# Fitting a helical minibinder to a DUF3783 domain

A methionine flanked by a glutamate and arginines is the most distinctive residue of this site on the DUF3783 domain-containing protein from Lachnotalea sp. AF33-28. The binder was an 83-residue miniprotein that reached the site with two helices.

Target sequence: MNMKVKKELILYYHPLEEAGARRAFAVFERLGIPAVLVNRQDITQQIGCLAGLPGFGKKPVPDELPEIREEVMVLSDIGGARLDDLLAALKEAQIPRIELKAVVTDTNKKWKFYQLYEELRKENFLMRTRRPQ

Starting binder: QSREEMEEELEEAIESFRARYIIILKDFRQDIKRAAAKGEDDEKARELEEEEKEIMEMFEERFEEMMEEFERAAEASADHDDQ

All structures and binding outcomes here were computational estimates, and none was measured. Each round was built on, and compared with, the best design so far. Mutations always refer to the binder, and the partners they touch belong to the target.

## The methionine patch and the edges of the site

Round 1 tried M58W on helix 2, where the binder's methionine had rested against the target's M127. Predicted affinity was higher, and the mutation was kept. The tryptophan spread across E123, L126, M127 and R130 and hydrogen-bonded to the L126 backbone. Its broad ring probably buried more of this patch, including the nonpolar stems of the charged residues.

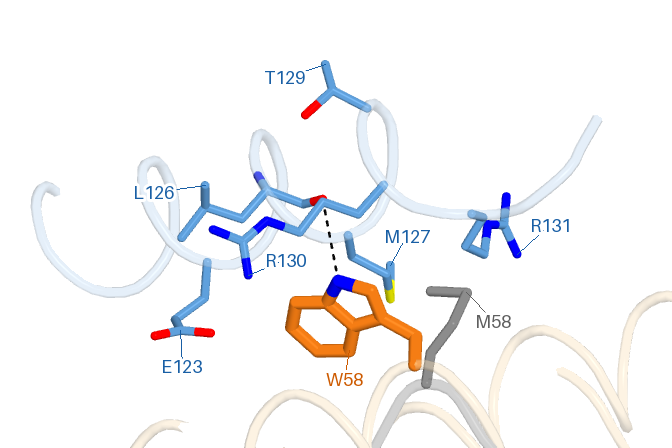
M58W near target E123, L126, M127 and R130, with the old side chain gray, the new one orange and target residues blue. Throughout, dashed lines are the polar contacts of just the one model drawn; the text counts only contacts that most of the models share.

Round 2 made E12Q, early in helix 1, where the glutamate lay against target T107. Predicted affinity held steady, so E12 stayed. The glutamine hydrogen-bonded to T107, suggesting that a neutral polar group served about as well as a charge.

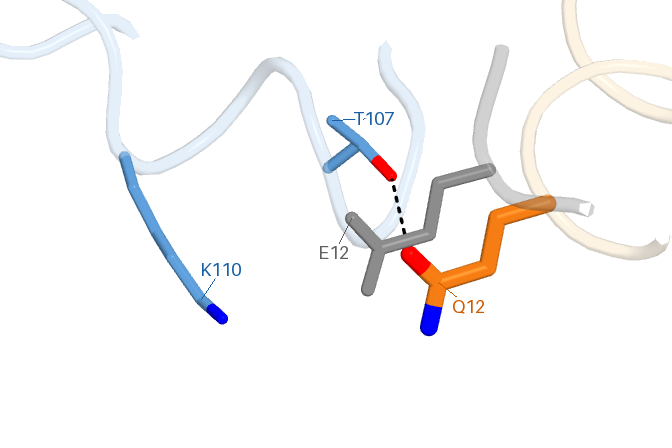
E12Q beside target T107 and K110.

Round 3 combined A19L and K26R on helix 1. The alanine had grazed target V103, while the lysine touched L83 and formed a salt bridge with D84. The pair lowered predicted affinity and was dropped. Leucine packed on V103, and arginine kept the lysine's partners while adding a hydrogen bond to the G80 backbone. Binder D27, however, lost its packing against K101. The extra bulk may have disturbed the helix's seating, though neither mutation was tested alone.

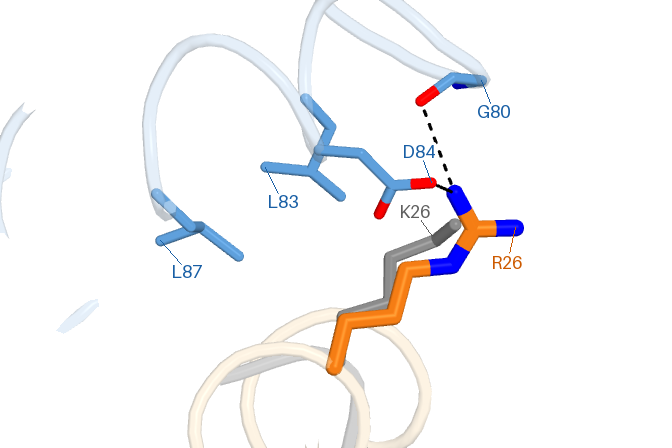
K26R with target G80, L83, D84 and L87.

In round 4, E54M replaced a helix 2 glutamate that leaned on P132, near the target's C-terminus. Predicted affinity barely moved, and E54 remained. The methionine found no lasting partner, so the proline contact was probably worth little.

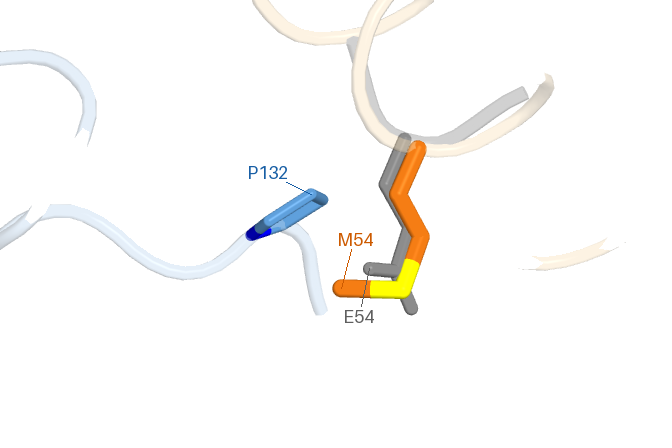
E54M near target P132.

## Along the first helix and back to the patch

Round 5 introduced S16D and I22E, at helix 1 positions that had no consistent contact with the target. Together they raised predicted affinity, and both were carried forward. D16 hydrogen-bonded to T105 and N108, while E22 brushed G80 and L83. Elsewhere, binder E61 gained a salt bridge to R130. A carboxylate suits threonine and asparagine donors, which makes D16 a plausible contributor, but the credit could not be divided.

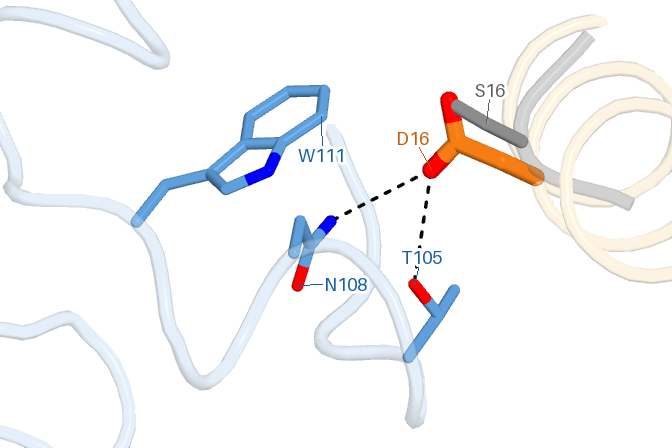
S16D with target T105, N108 and W111.

Round 6 paired D27N with R34Y, further along helix 1. D27 had packed against target L87 and K101 and formed salt bridges with K91 and K101; R34 had lain against K91 and E92. Predicted affinity came out lower, and neither was kept. N27 still touched and hydrogen-bonded to K101, and Y34 rested on K91, but the salt bridges were gone and several other packing contacts slipped. Removing an acid from this basic patch was a likely cost, although the tyrosine may have contributed.

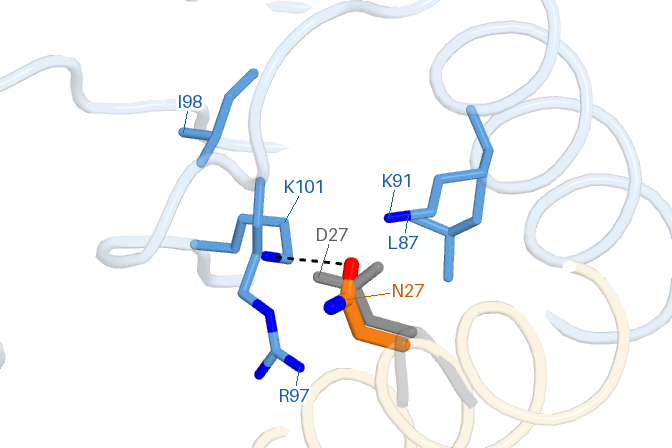
D27N among target L87, K91, R97 and K101.

W58L, in round 7, shrank the side chain covering target E123, L126, M127 and R130. Predicted affinity fell, so the tryptophan stayed. Leucine reached only M127, much as the original methionine had. Taken together, these variants suggested that the patch rewarded a broad ring, and that hydrophobicity alone was insufficient.

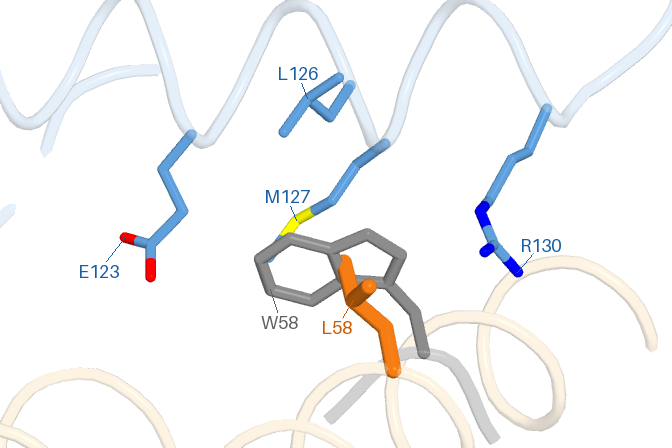
W58L facing target E123, L126, M127 and R130.

Round 8 made R34L and E57M. The arginine had touched target K91 and E92, and the helix 2 glutamate had a salt bridge with R130. There was no real change in predicted affinity, and the pair was set aside. L34 only skimmed K91 and M57 had no stable partner. Binder E61 also lost its bridge to R130, while D27 gained one to R97, so gains and losses may have balanced.

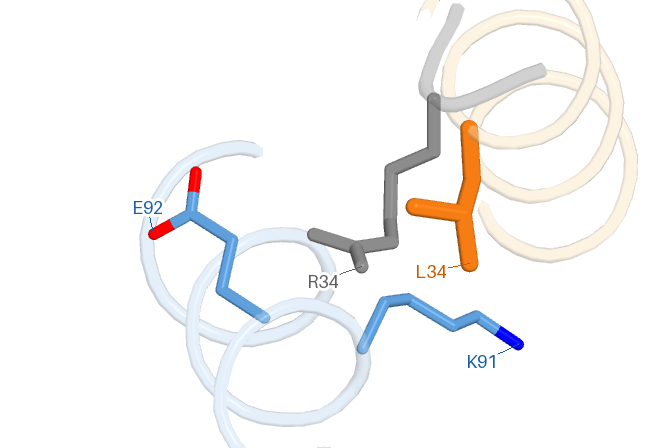
R34L beside target K91 and E92.

## The middle and start of the first helix

Round 9 tested R20Y. The arginine had packed against target L120 and E123, forming a salt bridge with the latter. Predicted affinity dropped sharply, and R20 was retained. The binder shifted its pose, with the tyrosine hydrogen-bonding to H14 and the G20 backbone of the target and resting on P96. A rigid, neutral ring probably could not replace a long cation that helped hold the helix in register.

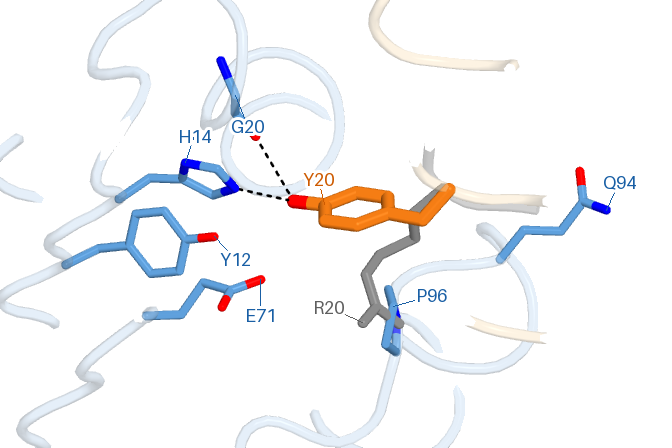
R20Y with target H14, G20 and P96, the old binder laid onto the new pose.

Round 10 brought in I23W and K26Y. I23 had sat against target K101, while K26 touched L83 and paired with D84. Predicted affinity was far lower, and both were discarded. The variant could not be placed reliably on the target, so it had no contacts to interpret. Crowding by the rings and loss of the lysine's charge were both possible causes.

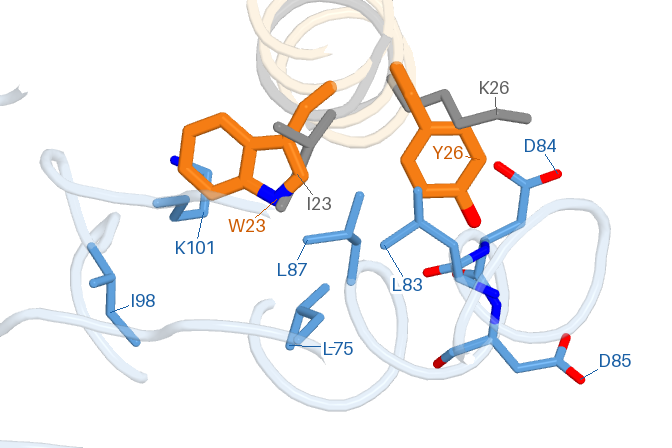
I23W and K26Y near target L83, D84, L87 and K101, the variant laid onto the earlier design's pose.

With E12D, round 11 shortened a glutamate that by then only grazed target T107. Predicted affinity was essentially unchanged, and E12 stayed again. Aspartate made the same faint contact. Alongside the glutamine result, this pointed to a tolerant position at the rim.

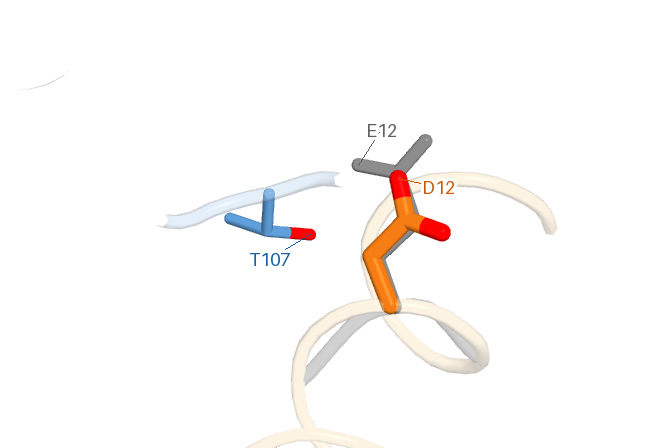
E12D near target T107.

Round 12 changed Q30 to aspartate, Q30D. The glutamine had hydrogen-bonded to the target's D84 backbone and nestled against L87, A88 and K91. A large fall in predicted affinity followed, so Q30 remained. The aspartate kept only the K91 contact. It was shorter, could not donate a hydrogen bond to a backbone carbonyl, and brought negative charge toward D84, all of which probably hurt.

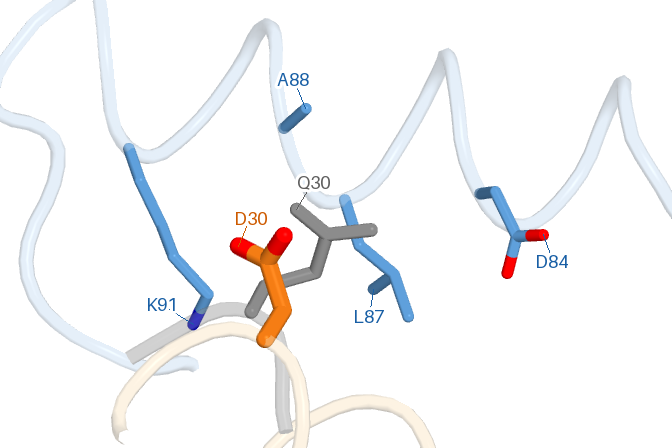
Q30D with target D84, L87, A88 and K91.

Round 13 tried F28H, where the phenylalanine had packed against target R97. Predicted affinity rose, and the histidine was adopted. It made only glancing contact with R97, while binder E22 gained a hydrogen bond to the G80 backbone. The contacts did not clearly explain the gain; a small adjustment of the helix was one possibility.

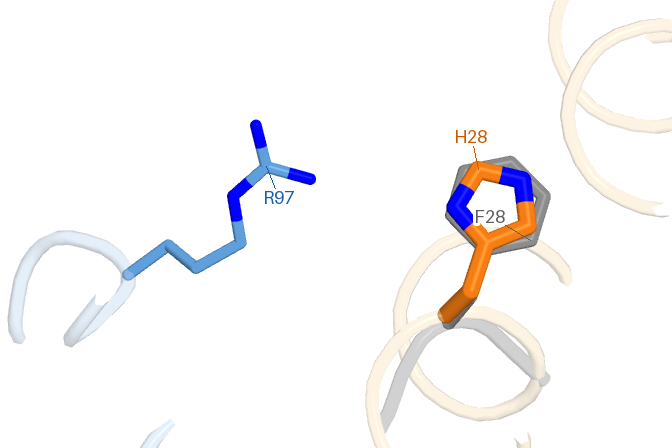
F28H beside target R97.

## Around the target's R130 and K91

In round 14, E57R reversed the charge of a helix 2 residue that formed a salt bridge with target R130. Predicted affinity stayed about level, and E57 was left in place. The arginine made no persistent contact. As the E57M variant had also hinted, this bridge seemed dispensable.

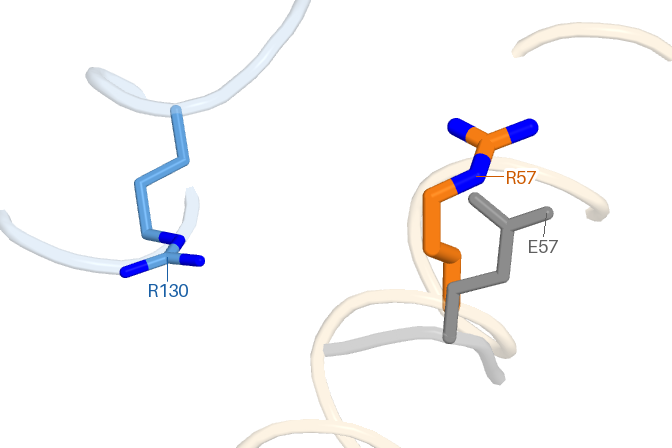
E57R near target R130.

Round 15 made E61D one turn along, where the glutamate was just brushing target R130. The effect on predicted affinity was negligible, so E61 stayed. Aspartate did form a salt bridge with R130, but water competes for surface ion pairs, which may explain the lack of benefit.

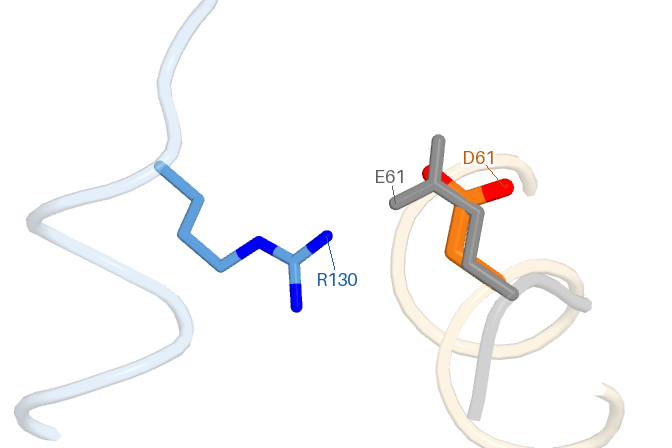
E61D with target R130.

E54D followed in round 16, at another glutamate in light contact with target R130. Predicted affinity was much the same, and the mutation was not taken up. Aspartate touched R130 just as lightly. Like the methionine tried earlier, it suggested that position 54 contributed little.

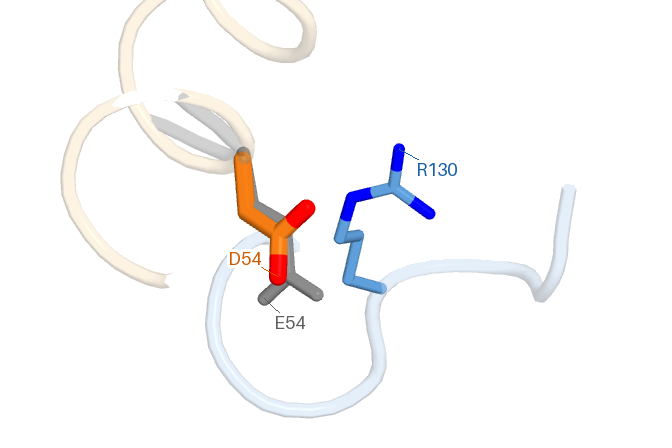
E54D near target R130.

Round 17 tested R34L alone, on the design now carrying H28. The arginine had packed against target K91 and hydrogen-bonded to its backbone. Predicted affinity was higher, and L34 was kept. Leucine scarcely touched K91, but binder D31 now packed against that lysine. Removing a positive charge beside K91 may have eased its approach to the binder's acids. Round 8 had shown no net gain, so either E57M masked the benefit or it depended on the background.

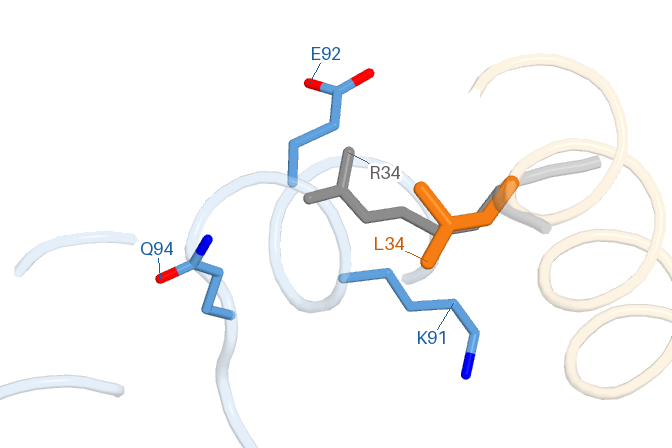
R34L with target K91, E92 and Q94.

Round 18 made R62H, replacing a helix 2 arginine that sat close to the like-charged target R130. Predicted affinity went down, and R62 stayed. Histidine had no regular target contact, and binder K26 lost a hydrogen bond to the G80 backbone. Relieving the apparent repulsion might have been expected to help, and the local contacts did not explain why it failed to.

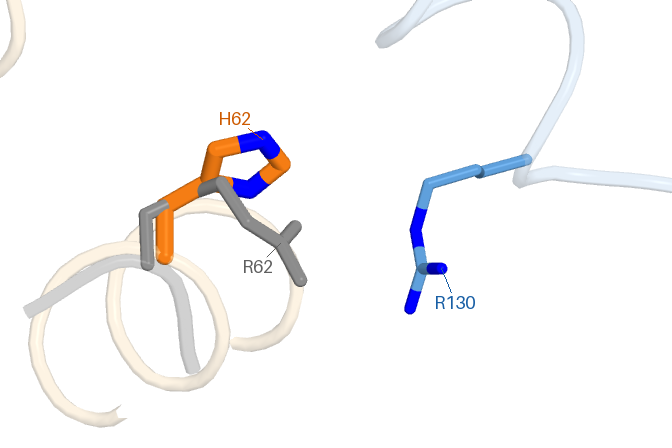
R62H near target R130.

## The whole interface

The best design overall came from round 17 and carried S16D, I22E, F28H, R34L and M58W. Its predicted affinity was far higher than the starting binder's, and its interface was modelled with confidence.

Final binder: QSREEMEEELEEAIEDFRARYEIILKDHRQDIKLAAAKGEDDEKARELEEEEKEIMEWFEERFEEMMEEFERAAEASADHDDQ

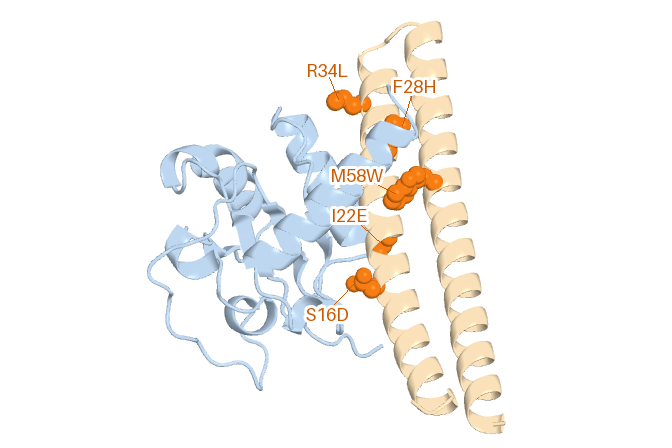
The final complex, with the target pale blue, the binder pale orange and the side chains that differ from the start as orange spheres.

The predictions favored a broad aromatic at binder position 58 to cover the target's M127 patch. On helix 1, they favored arginine at 20 to pair with E123, and glutamine at 30 to reach along L87, A88 and K91. Evidence from paired mutations also supported isoleucine at 23, lysine at 26 beside D84, an acid at 27 facing K91, R97 and K101, and the combination of acids at 16 and 22. Histidine at 28, leucine at 34 and arginine at 62 were preferred for less certain reasons.

The changes to avoid, by these predictions, were tyrosine at 20, aspartate at 30, large rings at 23 and 26 together, and a smaller side chain at 58. Positions 12, 54, 57 and 61 tolerated the substitutions tried, and adjusting those rim contacts brought no predicted gain.